# Swapping antibody side chains against a peptidase S24-like protein

The target was a peptidase S24-like protein from Eubacteriales. The site lay across several strands and their neighboring loops and helices, where acidic side chains mingled with aromatic and aliphatic ones.

Target sequence: MRNTSLEEELRSGKTCVSTTVGDSMEPMLRNRKDTIIIEPVHGRLKRYDLPLYRRPDGKYVLHRILHVKKNGYVICGDNRWWKENVPDEWIVGVVTEFYRGEEHIYITDRKYRLYVHLWCDFFWIRVLILRVKHILQRIKKK

Starting antibody Fv: VH: QVQLVQSGAEVKKPGSSVKVSCKASGGTFSSSDIHWVRQAPGQGLEWIGRIKVSDGETNYNQKFKGRATITADKSTSTAYMELSSLRSEDTAVYYCARLLGVPLSIFGYWGQGTLVTVSS VL: QIQLTQSPSSLSASVGDRVTITCSASSSISSVYWYQQKPGKAPKAWIYYTDNLVSGVPSRFSGSGSGTDYTLTISSLQPEDFATYYCQQYYLPLITFGGGTKVEIK

Predicted starting complex, target first:
């Protein structure tokens, strides 16, 4: 019987594969449709990186770095506007490639990098778009 | 099942160009990456470059210094690799290759190879 | 740009021998891929993400390693295992192959 956890495998230097769950990284990573490949972390991460981290309550989260700080990061989901301060210690791994459906994407691909820069560098526009979308969805339910 | 069928062997003179084709069947061509790898007689594998078919983005091994051009035609499910300013050192078997796919990012599908011989 | 150095470049071994092939990277990488190639044929995918066997690969093959040093091991060499083995890595989006290790009959 094998009891190796995802975090345990990443800390041993192994590449791990996981299916995305939740909508926090939409539109780029879709709930239960896309497959991510997670690598062990070697050193400090950079702006735009997509870390897997574990909160003290045991939840694993996959969100995007907006800003690098001295001892941690400011992180936000692509489908979110609320930011989180994440210390270096919570980082478990980092996404280096993924499959959007059957399409293979490296994090260095030009189209991916364009998406990430636009969505992160114009964060106030993202907030506007998401709030309007939220309001419209509430109107539809009424 | 995915199959990659390449164009036939070619004999070329130094200074000329060659264009090798790679027709894909099975699987989804439009969402794939097509890579090109060559192998000189008695030598190891050498990566030439790749194309992301969905948007046409290419990346090349620096060694080929703009001599290699990789393209794809979605309507015929065919990728091409053109190598210009041929030298005798370019004599090799040229392969196209594709990843196995989710979640396996390893070259699992290879063409049969195309021998390109460069001689005067 | 990362260089992969395989050693040995060739080796001679007998059926039943334990064989170890190494692949060393010029700087730290997260994983390697292994291919088996027989003369006149295209390479076959063999091991992905350092230690996972491609479907159909016999269990006598194993991979290990981390950082800069990776190995492929054949626990008990069989006649069909005489081939050339290549390691490969990617440092996105670039691909590098090792020089190969030829395993020959003694």
């Amino acid at each position: 019987m094998r009891n190796t956890s995802l975090e345990e495998e990443l800390r041993s230097g192994k590449t791990c594969v996981s299916t995305t769950v939740g909508d926090s990284m939409e539109p780029m990573l879709r709930n239960r449709k896309d497959t991510i490949i997670i690598e062990p972390v070697h050193g400090r991460l950079k702006r735009y990186d997509l870390p897997l981290y574990r909160r003290p309550d045991g939840k694993y989260v996959l969100h995007r770095i907006l800003h690098v700080k001295k001892n941690g990061y400011v992180i936000c989901g692509d489908n979110r506007w609320w930011k989180e301060n994440v210390p270096d210690e919570w980082i478990v791994g980092v996404v280096t490639e993924f499959y959007r459906g059957e399409e293979h994407i490296y994090i260095t691909d030009r189209k991916y990098r364009l998406y990430v820069h636009l969505w992160c560098d114009f964060f106030w526009i993202r907030v506007l778009i998401l709030r309007v979308k939220h309001i419209l969805q509430r109107i539809k339910k009424k | 099942q995915v199959q990659l069928v390449q164009s036939g062997a070619e004999v070329k003179k130094p200074g000329s160009s060659v264009k090798v084709s790679c027709k894909a069947s099975g699987g989804t061509f439009s969402s794939s990456d097509i890579h090109w790898v060559r192998q000189a007689p008695g030598q190891g594998l050498e990566w030439i470059g790749r194309i992301k078919v969905s948007d046409g983005e290419t990346n090349y091994n620096q060694k080929f210094k703009g001599r290699a051009t990789i393209t794809a035609d979605k309507s015929t499910s065919t990728a091409y690799m053109e190598l210009s300013s041929l030298r005798s050192e370019d004599t090799a078997v040229y392969y196209c290759a594709r990843l196995l796919g989710v979640p396996l990012s390893i070259f699992g599908y290879w063409g049969q190879g195309t021998l390109v011989t460069v001689s005067s | 740009q990362i260089q992969l150095t395989q050693s040995p470049s060739s080796l001679s071994a007998s059926v039943g021998d334990r064989v170890t092939i190494t692949c060393s990277a010029s700087s730290s990488i997260s994983s390697v891929y292994w291919y088996q190639q027989k003369p006149g044929k295209a390479p076959k995918a063999w091991i992905y993400y350092t230690d996972n066997l491609v479907s159909g690969v016999p269990s006598r093959f194993s991979g290990s390693g981390s950082g800069t040093d990776y190995t492929l091991t054949i626990s008990s060499l069989q006649p069909e295992d005489f081939a050339t083995y290549y390691c490969q890595q990617y440092y996105l989006p670039l691909i590098t192959f090792g020089g190969g290790t030829k395993v020959e009959i003694k």

All structures here were computed, so every effect on binding is a prediction rather than a measurement. Binder residues carry H: or L: for the heavy or light chain, and target residues have no prefix. Numbering is sequential along each chain.

## Step 1: L:Tyr90Lys

L:Tyr90, in CDR-L3, rested against the target's Tyr106. Provided L:Tyr90Lys was present, the binder's hold was predicted to tighten, and this became the running best. The lysine formed a salt bridge with Glu97, which was probably worth more than the aromatic contact it replaced.

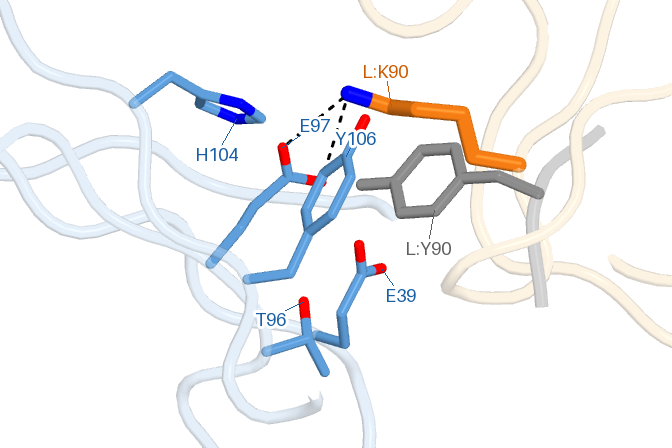
L:Tyr90Lys near Glu97 and Tyr106, with the old side chain gray, the new one orange and target residues blue. The close-ups each come from a single predicted structure, whose polar contacts are dashed; the discussion ignores those that don't recur across predictions.

## Step 2: L:Asp51Glu

L:Asp51, in CDR-L2, made a salt bridge with Lys14. L:Asp51Glu vs. the running best: equivalent in predicted binding, so aspartate stayed. Glutamate kept the bridge and added some packing against Lys14, suggesting that either length could deliver the charge.

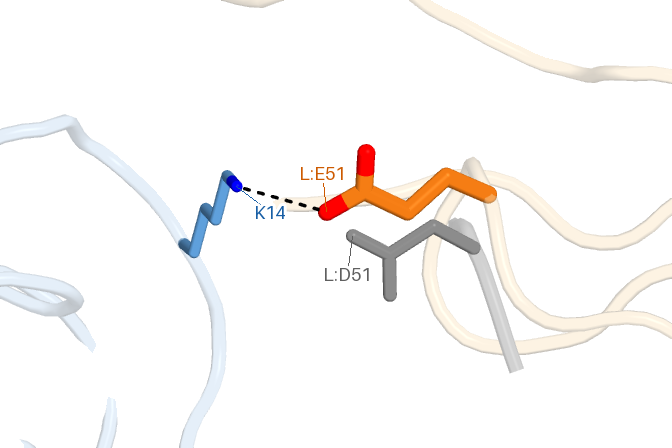
L:Asp51Glu beside the target's Lys14.

## Step 3: H:Pro103Gly

H:Pro103, in CDR-H3, sat against Val17. Predicted affinity after H:Pro103Gly stood above that of the running best, and the swap was kept.

Glycine only grazed Val17, Thr35, Ile37 and Tyr99. Elsewhere, H:Asp33 gained a hydrogen bond to His104, H:Asp55 met Lys111, and H:Lys52 shifted its packing from Asp109 to Glu103. Removing the rigid proline ring may have let the heavy chain settle more comfortably.

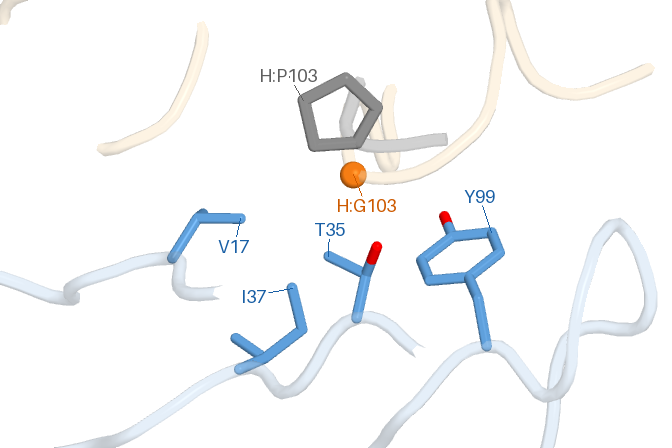
H:Pro103Gly with Val17, Thr35, Ile37 and Tyr99.

## Step 4: H:Lys52Glu, H:Leu99Ile and H:Gly101Glu

H:Lys52, in CDR-H2, made a salt bridge with Glu103 and a hydrogen bond to the His104 backbone. In CDR-H3, H:Leu99 leaned on His104 and H:Gly101 brushed Tyr99. This variant's predicted engagement faded sharply, and it was dropped.

No reliable bound arrangement emerged. Adding two carboxylates near an acidic surface plausibly caused repulsion, but this step could not separate the three swaps.

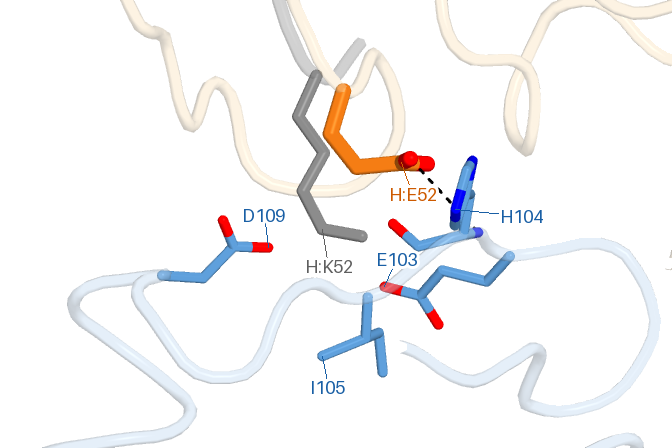
H:Lys52Glu with Glu103, His104 and Asp109.

## Step 5: H:Ser105Phe, L:Ser30Arg and L:Tyr49Phe

H:Ser105 (CDR-H3) hydrogen-bonded to Glu97 and Tyr99, L:Ser30 (CDR-L1) did so to Glu39, and L:Tyr49 (CDR-L2) covered Thr15 and Val17. In terms of predicted binding, these swaps made the binder inferior to the running best, and none was kept.

H:Phe105 lay against His104, L:Arg30 touched Glu39 and bonded to the Pro40 backbone, and L:Phe49 retained the tyrosine's packing. Losing the serines' hydrogen bonds may have contributed, though no swap was isolated.

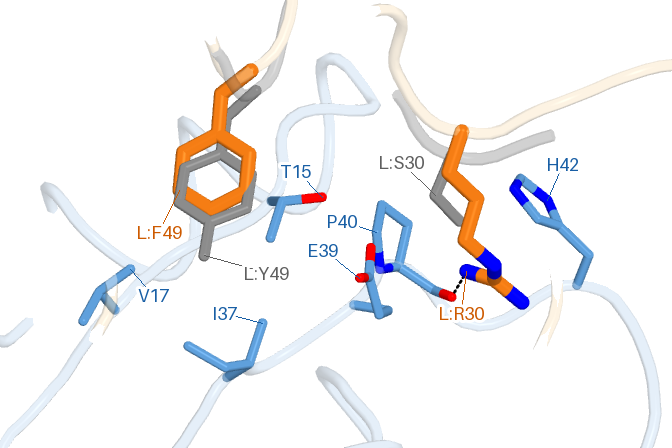
L:Ser30Arg and L:Tyr49Phe with Thr15, Val17, Glu39 and Pro40.

## Step 6: H:Val102Ile

H:Val102, in CDR-H3, nestled against Thr35, Tyr99 and Glu102. If the binder took on H:Val102Ile, its engagement was expected to be preserved, so valine stayed. Isoleucine touched the same residues, and its extra carbon apparently added little.

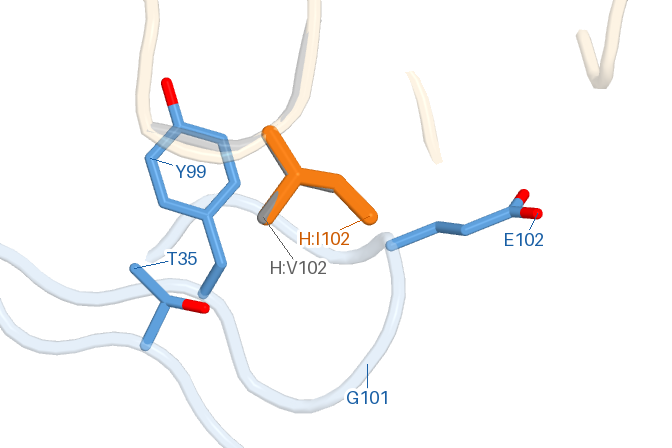
H:Val102Ile with the target's Thr35, Tyr99 and Glu102.

## Step 7: H:Glu57His, H:Leu104Trp and L:Tyr49Trp

H:Glu57, in CDR-H2, lay against Arg110 and the like-charged Asp109, and hydrogen-bonded to the Arg110 backbone. H:Leu104, in CDR-H3, skimmed Tyr99, while L:Tyr49 covered Thr15 and Val17. With all three swaps present, the binder's hold was predicted to loosen greatly, and they were discarded.

The modelled complex was too uncertain to read contacts from. Two bulky tryptophans may have crowded the interface, or the glutamate may have been missed.

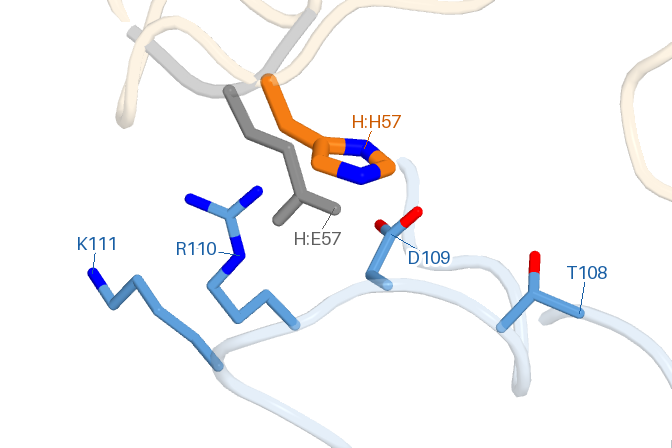
H:Glu57His with Asp109, Arg110 and Lys111.

## Step 8: H:Ser105Arg

H:Ser105 made hydrogen bonds to Glu97 and Tyr99. H:Ser105Arg vs. the running best: equivalent in computed binding, so serine remained.

Arginine formed salt bridges with Glu39 and Glu97, but neighboring contacts were reshuffled. L:Lys90 gained a hydrogen bond to Tyr106, for example, while H:Leu99 left His104 and L:Ser31 lost its bond to Thr15. Gains and losses may have cancelled.

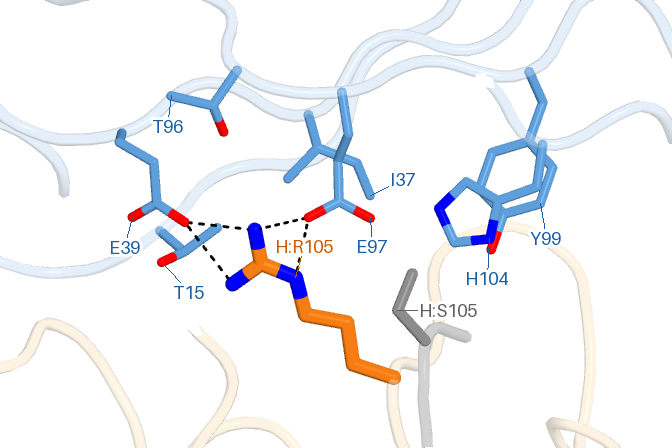
H:Ser105Arg with Glu39, Glu97 and Tyr99.

## Step 9: H:Gly101Lys, H:Val102Ile and H:Gly103Pro

Both CDR-H3 glycines touched the target only lightly, while H:Val102 between them met Thr35, Tyr99 and Glu102. Predicted affinity after these swaps stood below that of the running best, which was retained.

H:Lys101 formed a salt bridge with Glu102, H:Ile102 touched Thr35 and Tyr99, and H:Pro103 returned to Val17. The bond from H:Asp33 to His104 vanished, and H:Lys52 moved back toward Asp109. Proline was the likeliest cause, since step 3 had isolated the reverse change.

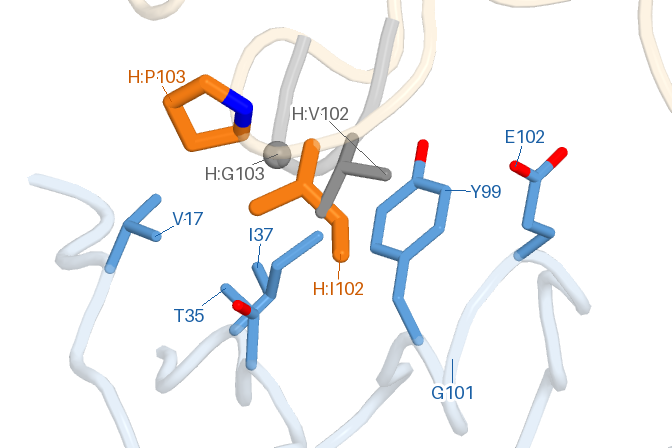
H:Val102Ile and H:Gly103Pro with Val17, Thr35, Tyr99 and Glu102.

## Step 10: H:Gly101Lys

H:Gly101 made only glancing contact with Tyr99. The H:Gly101Lys variant's predicted engagement remained steady, and glycine stayed. Lysine also just grazed Tyr99, without the Glu102 bridge of step 9. New contacts elsewhere, including a hydrogen bond from H:Arg50 to the His104 backbone, brought no evident benefit.

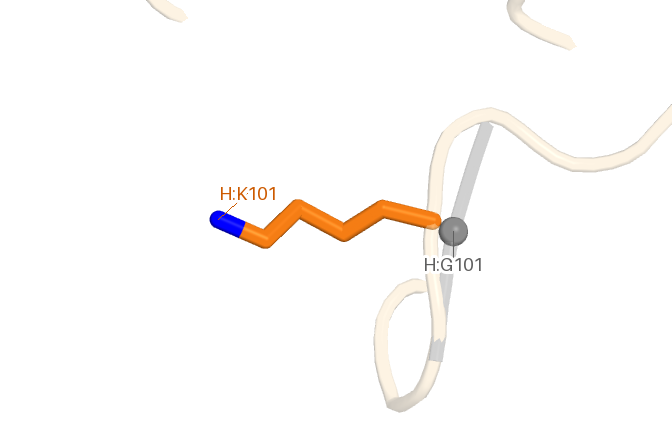
H:Gly101Lys, with no target residue close enough to draw.

## Step 11: H:Gly101Tyr

The same glycine, at the edge of Tyr99, became an aromatic residue. In terms of modelled binding, H:Gly101Tyr made the binder inferior to the running best, and it was dropped. The ring scarcely reached Tyr99, while L:Leu92 gained contact with Glu97 and L:Ser30 lost its packing against Glu39. These small shifts did not clearly explain the decline.

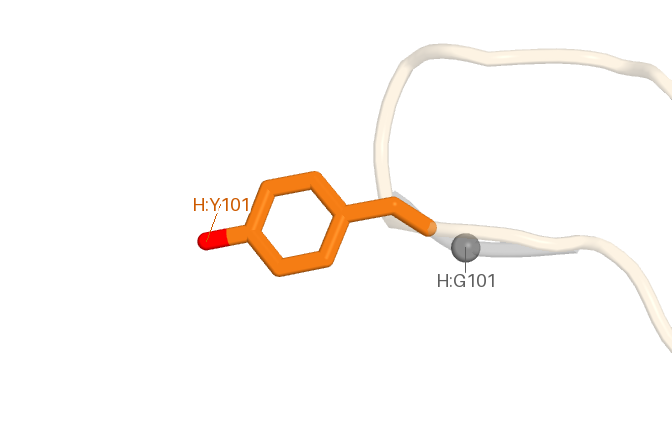
H:Gly101Tyr, with no target residue within drawing range.

## Step 12: H:Lys52Gln

H:Lys52 lay along Glu103, paired with its charge and bonded to the His104 backbone. If the binder took on H:Lys52Gln, its engagement was expected to be severely impaired, so lysine stayed.

Glutamine preserved the backbone hydrogen bond but lost both the packing and the salt bridge with Glu103. That pointed to the positive charge as the key feature, consistent with the result in step 4, which included glutamate here.

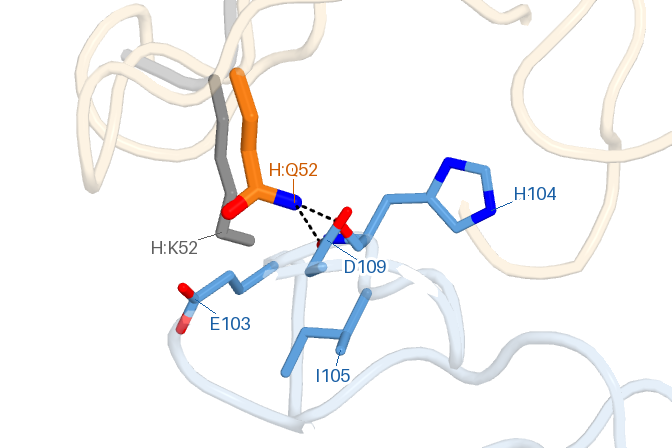
H:Lys52Gln with Glu103, His104 and Asp109.

## Step 13: H:Leu99Ile

H:Leu99 rested on His104. Provided H:Leu99Ile was the only swap, the binder's grip was predicted to hold, and leucine was retained. Isoleucine leaned on Tyr99 instead, and H:Asp33 lost its bond to His104. One aromatic partner seemed about as useful as the other.

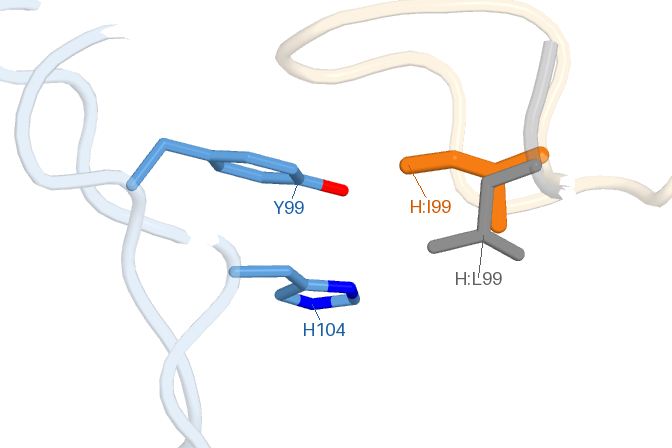
H:Leu99Ile with the target's Tyr99 and His104.

## Step 14: H:Ser54Lys, H:Val102Ile and L:Leu92Val

H:Ser54 (CDR-H2) hydrogen-bonded to Glu103, H:Val102 met Thr35, Tyr99 and Glu102, and L:Leu92 (CDR-L3) touched Thr96 and Tyr106. This trio vs. the running best: stronger in predicted binding, so all three were carried forward.

H:Lys54 formed a salt bridge with Glu103, H:Ile102 kept the same partners, and L:Val92 retained only Tyr106. H:Glu57 gained a bond to the Lys111 backbone, while H:Ser105 lost its hydrogen bonds and H:Leu99 eased off His104. The isoleucine had been neutral alone, so the new bridge, the smaller L:Val92 or the combination probably accounted for the gain.

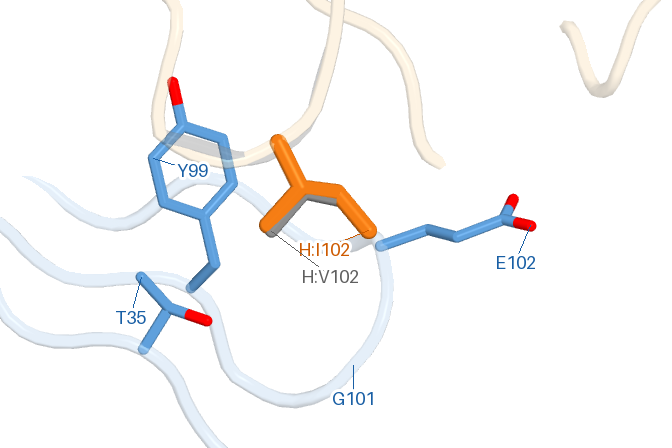
H:Val102Ile beside Thr35, Tyr99 and Glu102.

## Step 15: H:Ile102Val, H:Ser105Arg and L:Ser31Asp

H:Ile102 contacted Thr35, Tyr99 and Glu102, H:Ser105 now only skimmed Ile37, Glu97 and Tyr99, and L:Ser31 (CDR-L1) hydrogen-bonded to Thr15. Computed affinity after these swaps stood level with that of the running best, and they were not adopted.

H:Val102 let go of Glu102, H:Arg105 paired with Glu39 and Glu97 and bonded to Thr96, and L:Asp31 bonded to both the side chain and backbone of Thr15. As in step 8, arginine's bridges came without a net gain, perhaps because stripping water from charged groups is costly.

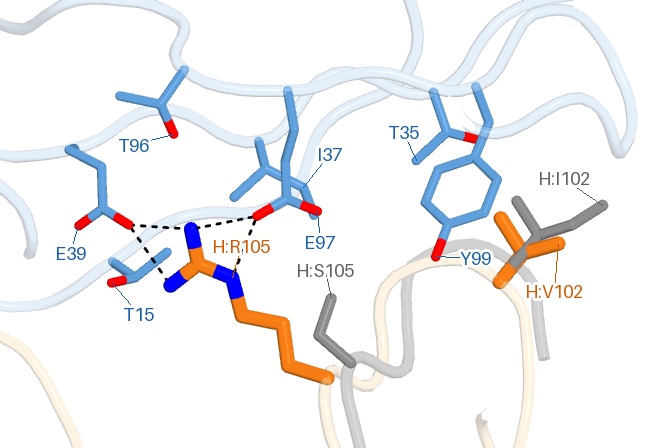
H:Ile102Val and H:Ser105Arg with Thr35, Glu39, Glu97 and Tyr99.

## Step 16: L:Val92Tyr

L:Val92 sat against Tyr106. The L:Val92Tyr variant's predicted engagement faded, so valine stayed.

Tyrosine reached Thr96 as well as Tyr106, and H:Ser105 and H:Leu99 regained their earlier contacts. However, H:Glu57 lost its bond to Lys111 and L:Ser30 left Pro40. This resembled the arrangement with leucine, so a larger residue here may have nudged the binder into a less favorable seat.

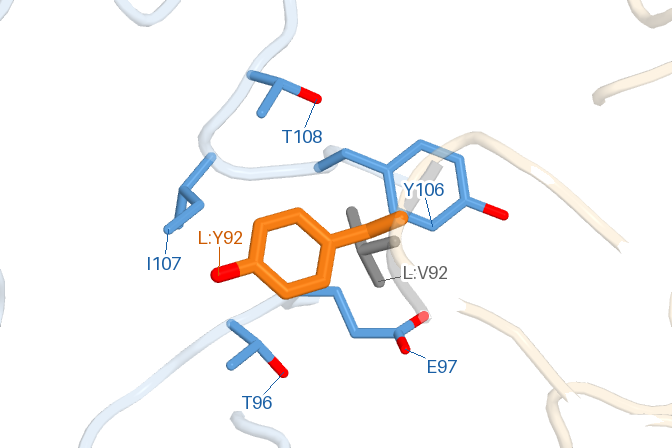
L:Val92Tyr with Thr96 and Tyr106.

## Step 17: H:Leu99Phe

H:Leu99 by now only brushed Tyr99 and His104. If the binder took on H:Leu99Phe, its engagement was expected to be preserved, and leucine stayed. The ring pressed against His104 while H:Asp33 lost its hydrogen bond to that residue, plausibly an even trade.

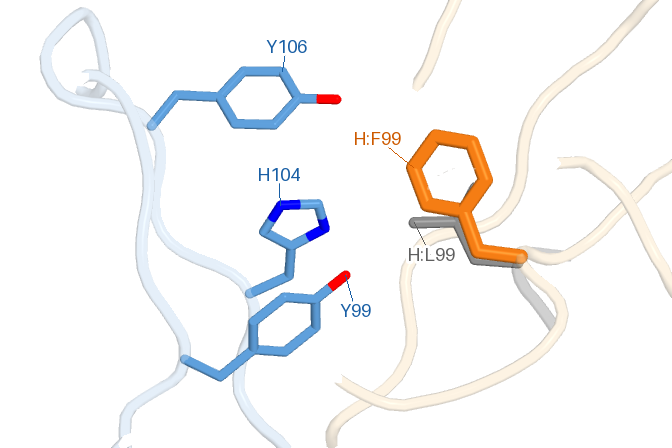
H:Leu99Phe with the target's Tyr99, His104 and Tyr106.

## The resulting design

The overall best came from step 14 and carried H:Ser54Lys, H:Val102Ile, H:Pro103Gly, L:Tyr90Lys and L:Leu92Val. It was predicted to bind far better than the start, with a confidently modelled interface.

Final sequence: VH: QVQLVQSGAEVKKPGSSVKVSCKASGGTFSSSDIHWVRQAPGQGLEWIGRIKVKDGETNYNQKFKGRATITADKSTSTAYMELSSLRSEDTAVYYCARLLGIGLSIFGYWGQGTLVTVSS VL: QIQLTQSPSSLSASVGDRVTITCSASSSISSVYWYQQKPGKAPKAWIYYTDNLVSGVPSRFSGSGSGTDYTLTISSLQPEDFATYYCQQKYVPLITFGGGTKVEIK

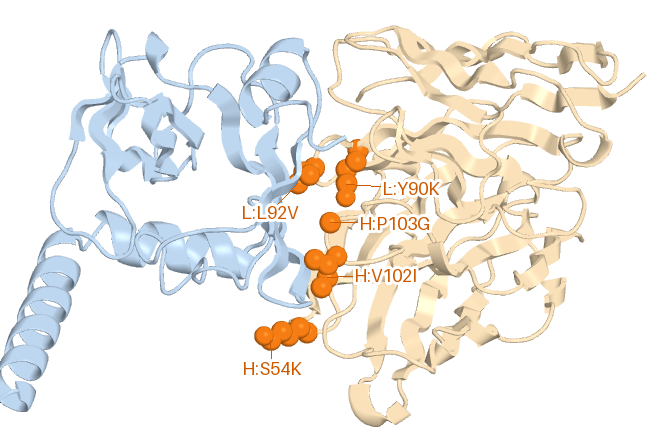
The whole final complex, with the target pale blue, the binder pale orange and side chains that differ from the start as orange spheres.

## What this target wants from a binder

The predictions favored well-placed positive charges: H:Lys52 and H:Lys54 at Glu103, H:Arg50 and H:Lys52 at Asp109, and L:Lys90 at Glu97. Single swaps supported H:Lys52 and L:Lys90 most directly. The target's Lys14 accepted either acidic residue at L:51.

Around those charges, the predictions favored a flexible glycine at H:103, valine or isoleucine at H:102 against Thr35 and Tyr99, and a compact aliphatic residue at L:92 against Tyr106. L:Tyr49 covered Thr15 and Val17, while H:Asp33, H:Glu57, L:Ser30 and L:Ser31 supplied hydrogen bonds. H:99 tolerated leucine, isoleucine or phenylalanine.

They argued against removing the charge at H:52, restoring proline at H:103, or placing tyrosine at H:101 or L:92. Tryptophans at H:104 and L:49 and phenylalanine at H:105 were suspect, but were tested only in combinations. Extra positive charge was not enough in itself, since neither H:Arg105 nor H:Lys101 improved predicted binding.